# Fitting a minibinder to a chalcone-flavanone isomerase

A phenylalanine on a surface loop, just ahead of a helix, marked the chosen site on this chalcone-flavanone isomerase from Planctomycetota. Facing it was a helical minibinder of 67 residues. All structures and binding effects were computed rather than measured, and may be mistaken.

Target sequence: MLRRVLLCFFMFASIASTVHAEMGSQLKIGEQVLQLNGAGVRTKTFVQIYESGLYLQTPTQNAKAVLDGDELMAIRVRITSGFVNRASLVASLQEGLAQSTNGKPETLARETEQLQQALRDEVKKNDVFDFVYVPNKGLHVLKNGKVQGMIPGLAFKQALFGVWLSDSPVDKELRQAMLAGKHSSY

Starting binder: MSDREFTEEEKRLIKRFMKAAKRLPEKKRRKYQKAFMMRLLIAESPKKREELAEWLRQFLKKYEKEQ

Structure prediction before any mutation:
Amino acid sequence: MLRRVLLCFFMFASIASTVHAEMGSQLKIGEQVLQLNGAGVRTKTFVQIYESGLYLQTPTQNAKAVLDGDELMAIRVRITSGFVNRASLVASLQEGLAQSTNGKPETLARETEQLQQALRDEVKKNDVFDFVYVPNKGLHVLKNGKVQGMIPGLAFKQALFGVWLSDSPVDKELRQAMLAGKHSSY
Amino acid sequence: MSDREFTEEEKRLIKRFMKAAKRLPEKKRRKYQKAFMMRLLIAESPKKREELAEWLRQFLKKYEKEQ
Repeated sequence: MLRRVLLCFFMFASIASTVHAEMGSQLKIGEQVLQLNGAGVRTKTFVQIYESGLYLQTPTQNAKAVLDGDELMAIRVRITSGFVNRASLVASLQEGLAQSTNGKPETLARETEQLQQALRDEVKKNDVFDFVYVPNKGLHVLKNGKVQGMIPGLAFKQALFGVWLSDSPVDKELRQAMLAGKHSSY
Repeated sequence: MSDREFTEEEKRLIKRFMKAAKRLPEKKRRKYQKAFMMRLLIAESPKKREELAEWLRQFLKKYEKEQ
């Protein structure tokens, strides 16, 4: 009796973990392949919102190197809450940008408007957003693999990635998980 | 500057909201859950957190009637 129940729980937990843990170990951008540096779950208090991962060419735990780097990299966000919509995702990013710009989000007002326009479509559970920085060009916003817009400049990439990776991140535990600096099943 | 830890009272209000909202008809439940999510995600200042707490209190006053 007990051993059969334990096996059922173990098998069920393993199946659920496998399905839930898939953030994808690689992200292909043209001919280049990025590796998952780390991923975690965005929470606020005890409420789960989405999962996100950092994709880099070379693993690192150094947030400053990522934020300041003018090289190919990406942050992937997968919406896991059915109660997140376009308005709340945009508002959350704007709040994060206020933090990452040290209370001066107006210095990137044009770029923030471009981000809003790239996020114009309705948002639902399991939507995947890729924020892909292409060196010397800017930040491409992809939704479910399709380009929605591009925001030029390294400064905006620093501010947007700073939402997750700055010293004032939206979620300190998520920041640590994204900066793990190794291939992770998540 | 970053996330201020929510008070125990604020956490209790959120838990009560989640329980009470599940009893609403689906369309109304989804409406309030989405409104809650918006208010939660923008609650980065003491003022915004108090606005969330007051919004939760008004919801509970109206919909937590059967205790």

Each candidate was made by editing the running best, initially the starting binder.

## 1. Met1→Leu/Met37→Asn/Leu40→Glu

Binder Met1 hydrogen-bonded through its backbone to target Gln99. In helix 2, Met37 lay against target Ile49, Phe83 and Val84, and Leu40 against target Lys44 and Val47. According to the model, these edits likely diminished binding greatly. No reliable pose emerged, plausibly because polar groups now faced a hydrophobic patch. The starting binder was kept.

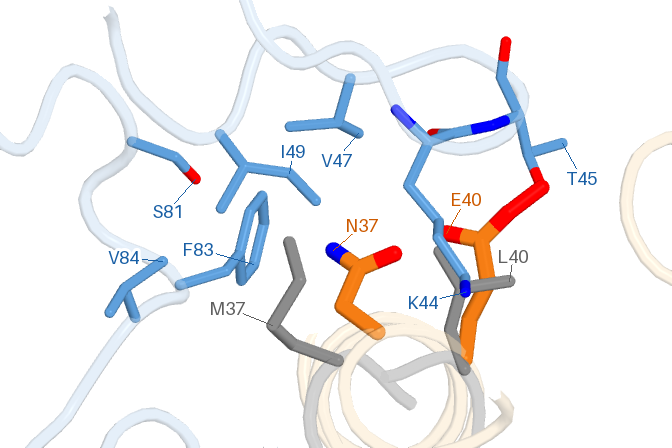
Met37→Asn/Leu40→Glu near target Lys44, Val47, Ile49 and Phe83, with old side chains gray, new ones orange and target residues blue. The close-ups each come from a single predicted structure, whose polar contacts are dashed; the text counts only contacts that most of the models share.

## 2. Phe6→Met/Met18→Leu

Phe6, in the binder's opening loop, touched target Lys44 and Thr45, while Met18 in helix 1 met target Phe46. With these edits, binding was predicted to be better, and this became the running best.

Met6 kept target Thr45, and Leu18 reached target Phe83. Binder Lys11 and Ile14 gained target Thr45, and Arg4 bonded to the backbone of target Pro169, although Lys48 lost its salt bridge to target Glu95. The reshaped hydrophobic pair may have seated the loop and helix more snugly.

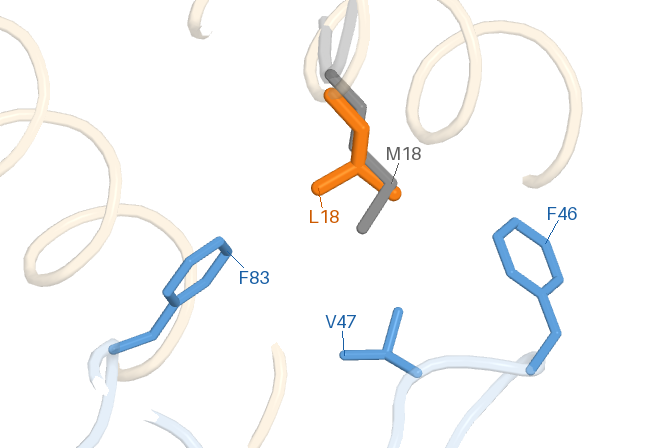
Met18→Leu beside target Phe46, Val47 and Phe83.

## 3. Arg4→Gln/Ala43→Trp

Arg4 hydrogen-bonded to the target backbone at Pro169 and Val170, and the backbone of Ala43 to target Lys44. Adding these edits was expected to make binding much weaker, and they were dropped. Trp43 kept the bond and leaned on target Lys44, but Gln4 had no lasting partner, and binder Lys11 and Ile14 left target Thr45. Glutamine perhaps lacked arginine's reach.

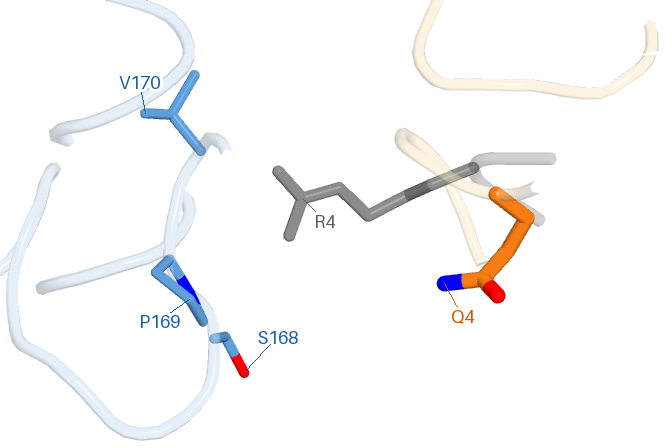
Arg4→Gln near target Ser168, Pro169 and Val170.

## 4. Gln33→Ile/Met37→Gln

Gln33 rested on target Phe83, at the edge of the patch covered by binder Met37. The prediction flagged a possible large affinity loss, and the candidate was discarded. It could not be placed with confidence. Glutamine approaches methionine in length, so its polarity was a plausible cause.

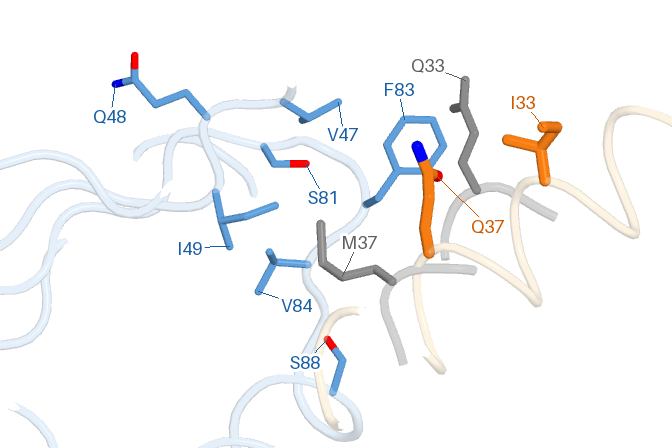
Gln33→Ile/Met37→Gln facing target Ile49, Phe83 and Val84.

## 5. Gln33→Asn/Glu44→Ala

Gln33 touched target Phe83, while Glu44, in the loop after helix 2, formed a salt bridge with target Lys44 and touched target Glu95. Modeling suggested that the binder roughly retained its affinity, and the running best stood.

Asn33 still met target Phe83, and Ala44 target Glu95. The salt bridge vanished, suggesting it was dispensable. Binder Arg4 also released target Pro169, and binder Leu18 and Phe36 left target Phe83, the leucine moving to target Phe46.

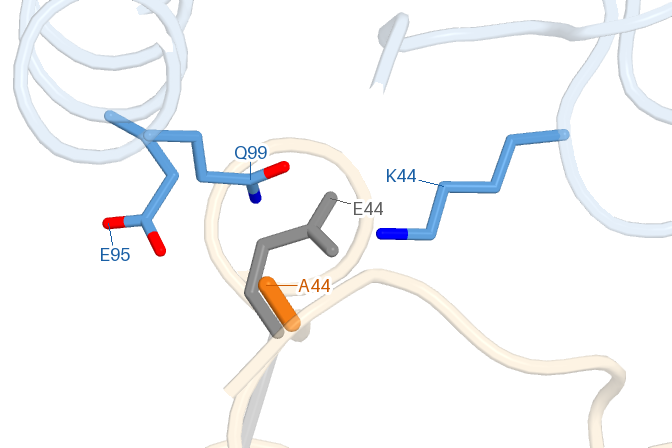
Glu44→Ala near target Lys44, Glu95 and Gln99.

## 6. Phe36→His/Met37→Arg

Phe36 contacted target Val47 and Phe83, while Met37 covered the adjoining hydrophobic patch. By the model's account, these edits likely reduced binding sharply, and neither was kept. No dependable complex was found; burying arginine's charge beside a more polar ring was probably costly.

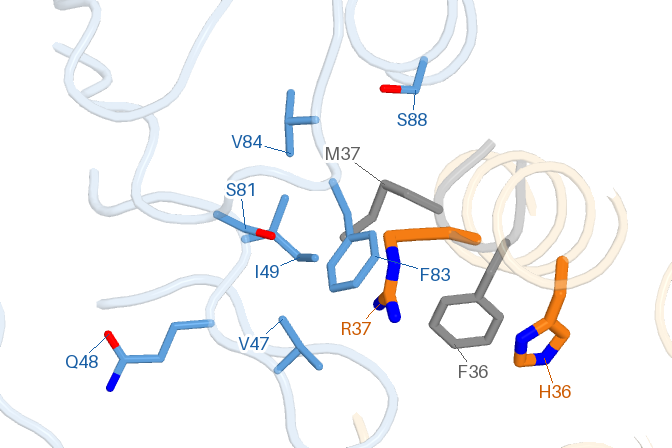
Phe36→His/Met37→Arg beside target Val47, Ile49, Phe83 and Val84.

## 7. Met38→Tyr/Trp55→Phe

Met38 lay along the target helix at Ala87, Ser88 and Ala91; Trp55 in helix 3 had no persistent target contact. Once edited, the binder was predicted to bind better and became the running best.

Tyr38 kept the same partners, and Phe55 stayed off the interface. A flat ring may have covered those small side chains well, although position 55 could have helped through the binder's own packing.

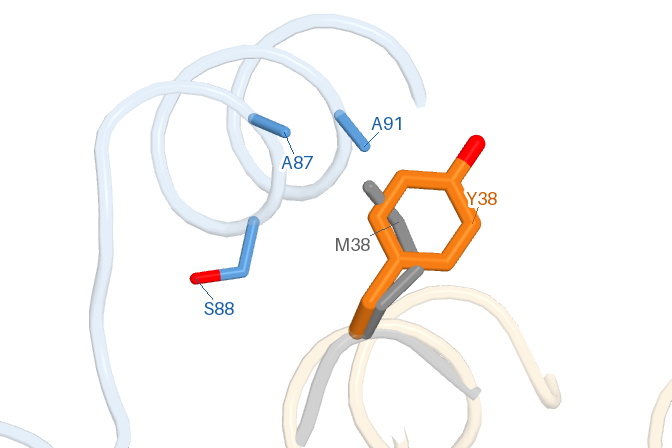
Met38→Tyr against target Ala87, Ser88 and Ala91.

## 8. Asp3→Tyr/Ile14→Leu

Asp3 had no regular target partner, whereas Ile14 touched target Thr45 and Phe46. These edits were expected to make binding far weaker and were rejected.

Tyr3 found no partner, and Leu14 kept only target Phe46. Binder Lys11 left that ring, and Leu18 and Phe36 left target Phe83, though binder Lys48 regained its salt bridge. Moving the side-chain branch at position 14 may have unsettled helix 1.

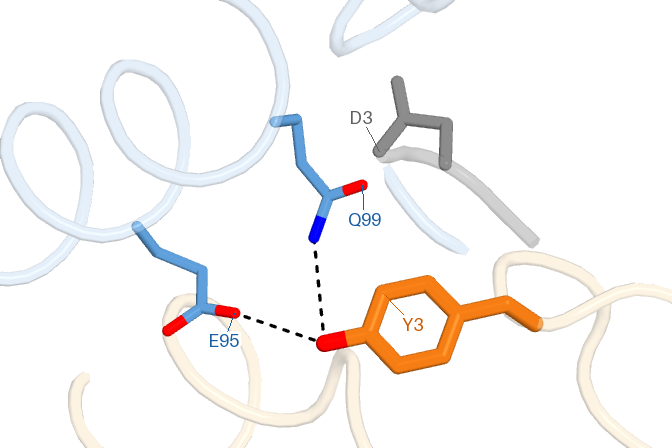
Asp3→Tyr with target Glu95 and Gln99, the old binder overlaid on the new pose.

## 9. Met6→Ile/Met37→Gly/Leu40→Ile

Met6 touched target Thr45, Met37 the patch around target Ile49, and Leu40 target Lys44 and Val47. A possible steep fall in predicted affinity was flagged, so the running best remained. The pose was uncertain. Glycine presumably left the patch uncovered and loosened helix 2, though the isoleucines could have contributed.

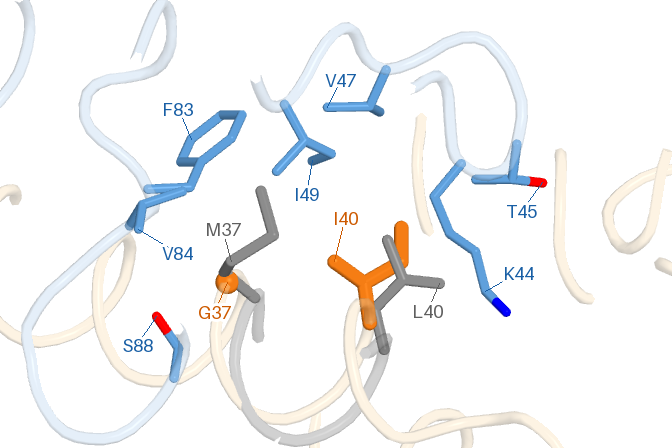
Met37→Gly/Leu40→Ile near target Lys44, Val47, Ile49 and Phe83.

## 10. Ser2→Asp/Lys11→Trp/Phe36→Ile

Ser2 made no lasting contact, Lys11 touched target Phe46, and Phe36 spanned target Val47 and Phe83. Modeling suggested that the binder lost much of its affinity, and the edits were dropped.

Asp2 stayed free and Trp11 met target Thr45 and Phe46, but Ile36 disengaged. Binder Ile14 lost target Phe46, and Leu18 lost target Phe83. New salt bridges to target Arg42 and Glu95 apparently could not repay the lost packing.

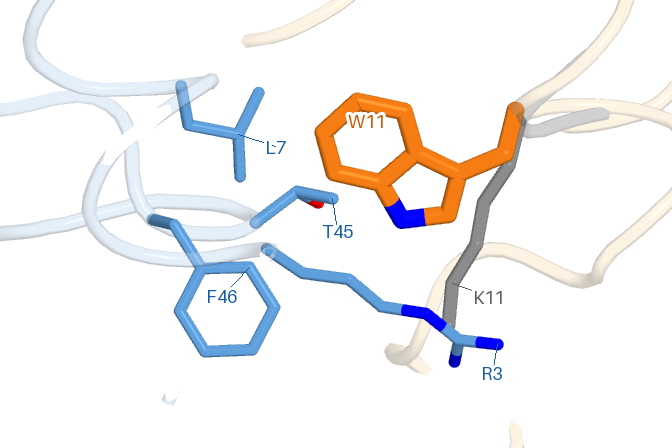
Lys11→Trp near target Thr45 and Phe46, the old binder overlaid on the new pose.

## 11. Asp3→Pro/Lys34→His/Glu51→Lys

Lys34 in helix 2 rested on target Phe83; Asp3 and Glu51 had no stable target contacts. The model indicated that these edits likely enhanced binding, and this became the running best.

His34 touched target Phe83 and Asn85 and hydrogen-bonded to the backbone of target Gly82. Binder Lys48 again paired with target Glu95. A compact, hydrogen-bonding ring seemed suited to this loop, but Pro3 and Lys51, though off the interface, may have shared the credit.

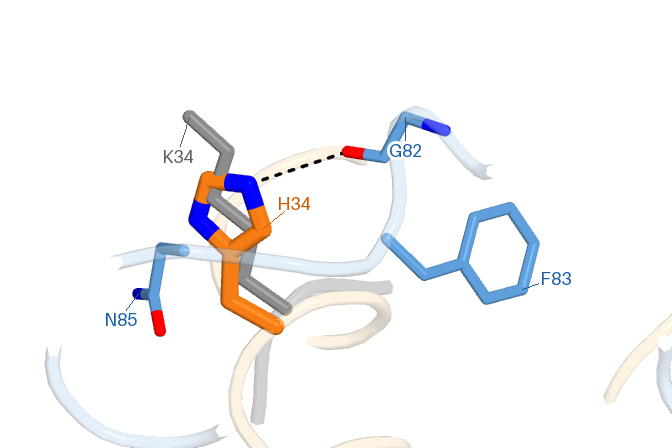
Lys34→His beside target Gly82, Phe83 and Asn85.

## 12. Phe36→Gln/Leu40→Pro/Leu41→Tyr

Binder Phe36 and Leu40 shared target Val47, while Leu41 sat against target Ile49, Ser88 and Ser92. With these edits, predicted binding was far poorer, and the candidate was set aside. No convincing pose remained. Proline probably distorted helix 2, while glutamine removed hydrophobic surface and tyrosine may have crowded the site.

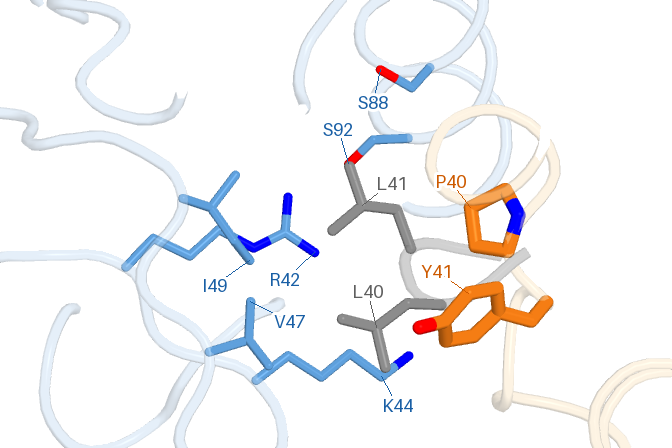
Leu40→Pro/Leu41→Tyr near target Lys44, Ile49, Ser88 and Ser92, the variant overlaid on the earlier pose.

## 13. Gln33→Ile/Phe36→Leu

Both original residues touched target Phe83, and Phe36 also reached target Val47. Adding these edits was expected to weaken binding, so they were not kept.

Ile33 held target Phe83, but Leu36 lost steady contact and binder Leu18 left that ring. Contacts of binder Arg4, Met6 and Lys11 also shifted. Leucine, like isoleucine before it, seemed too short at position 36. Because Ile33 allowed a pose here, Met37→Gln became the likelier culprit in candidate 4.

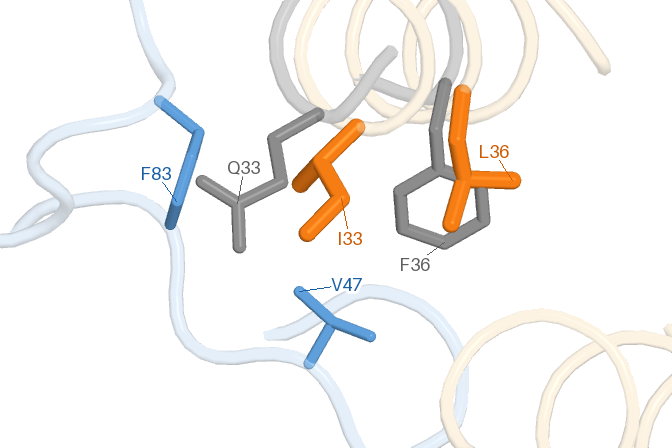
Gln33→Ile/Phe36→Leu beside target Val47 and Phe83.

## 14. Leu41→Ile/Ile42→Met

Leu41 bridged target Ile49, Ser88 and Ser92, and Ile42 touched target Ala91. The calculation flagged a possible affinity loss, leaving the running best unchanged.

Ile41 gained a backbone bond to target Lys44 but lost target Ile49, and Met42 only grazed target Ala91 and Glu95. Binder Arg30 reached target Gly82, while Arg4 released target Pro169. Shape appeared to matter even when hydrophobicity was preserved.

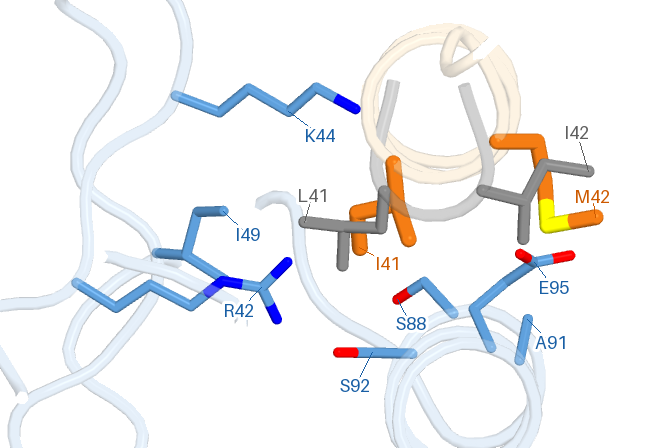
Leu41→Ile/Ile42→Met near target Ile49, Ser88, Ala91 and Ser92.

## 15. Arg4→Ala/Gln33→Glu/Leu40→Val

Arg4 bonded to target Pro169, Gln33 touched target Phe83, and Leu40 met target Val47 and bonded through its backbone to target Lys44. Modeling suggested that the binder lost affinity, and the edits were dropped.

Ala4 made no contact, Glu33 kept target Phe83, and Val40 traded target Val47 for Thr45. The binder backbone at positions 40 and 43 no longer bonded to target Lys44. The missing hydrogen bonds may have outweighed new packing elsewhere on target Phe46 and Val47.

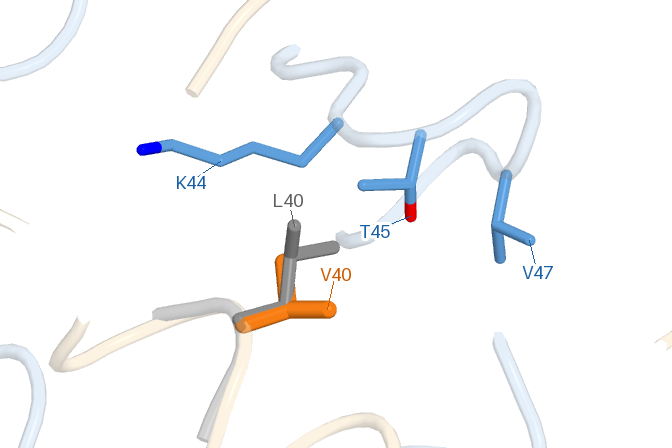
Leu40→Val beside target Lys44, Thr45 and Val47.

## What the predictions favored

Candidate 11 was the overall best, predicted to bind far better than the start. It carried Asp3→Pro/Phe6→Met/Met18→Leu/Lys34→His/Met38→Tyr/Glu51→Lys/Trp55→Phe.

Final binder: MSPREMTEEEKRLIKRFLKAAKRLPEKKRRKYQHAFMYRLLIAESPKKREKLAEFLRQFLKKYEKEQ

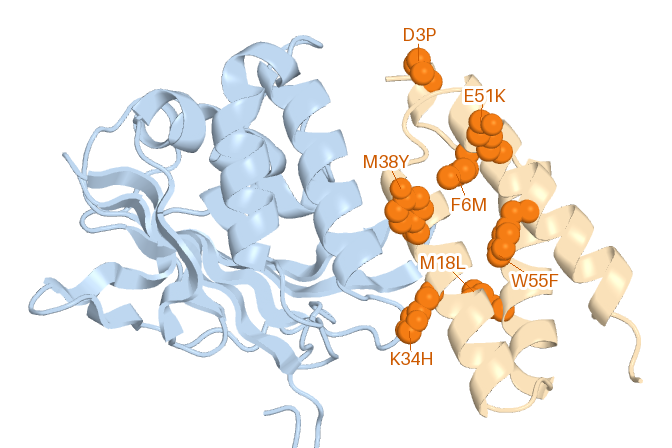
The final complex, with the target pale blue, the binder pale orange and side chains changed from the start as orange spheres.

Because edits always came in groups, preferences at single positions remained inferences. The predictions chiefly favored a hydrophobic face on binder helix 2 against target Val47, Ile49 and Phe83: an aromatic Phe36, a flexible Met37, and leucines at 40 and 41. Around it, they favored His34 at the target's Gly82 loop, Tyr38 over the target helix, Ile14 on target Thr45 and Phe46, Leu18 on target Phe83, and a long hydrogen-bond donor, Arg4, reaching target Pro169.

They disfavored polar residues or glycine at binder position 37, smaller side chains at 36, proline within helix 2, altered branching at 14, 40 or 41, and salt bridges gained at the expense of close hydrophobic packing.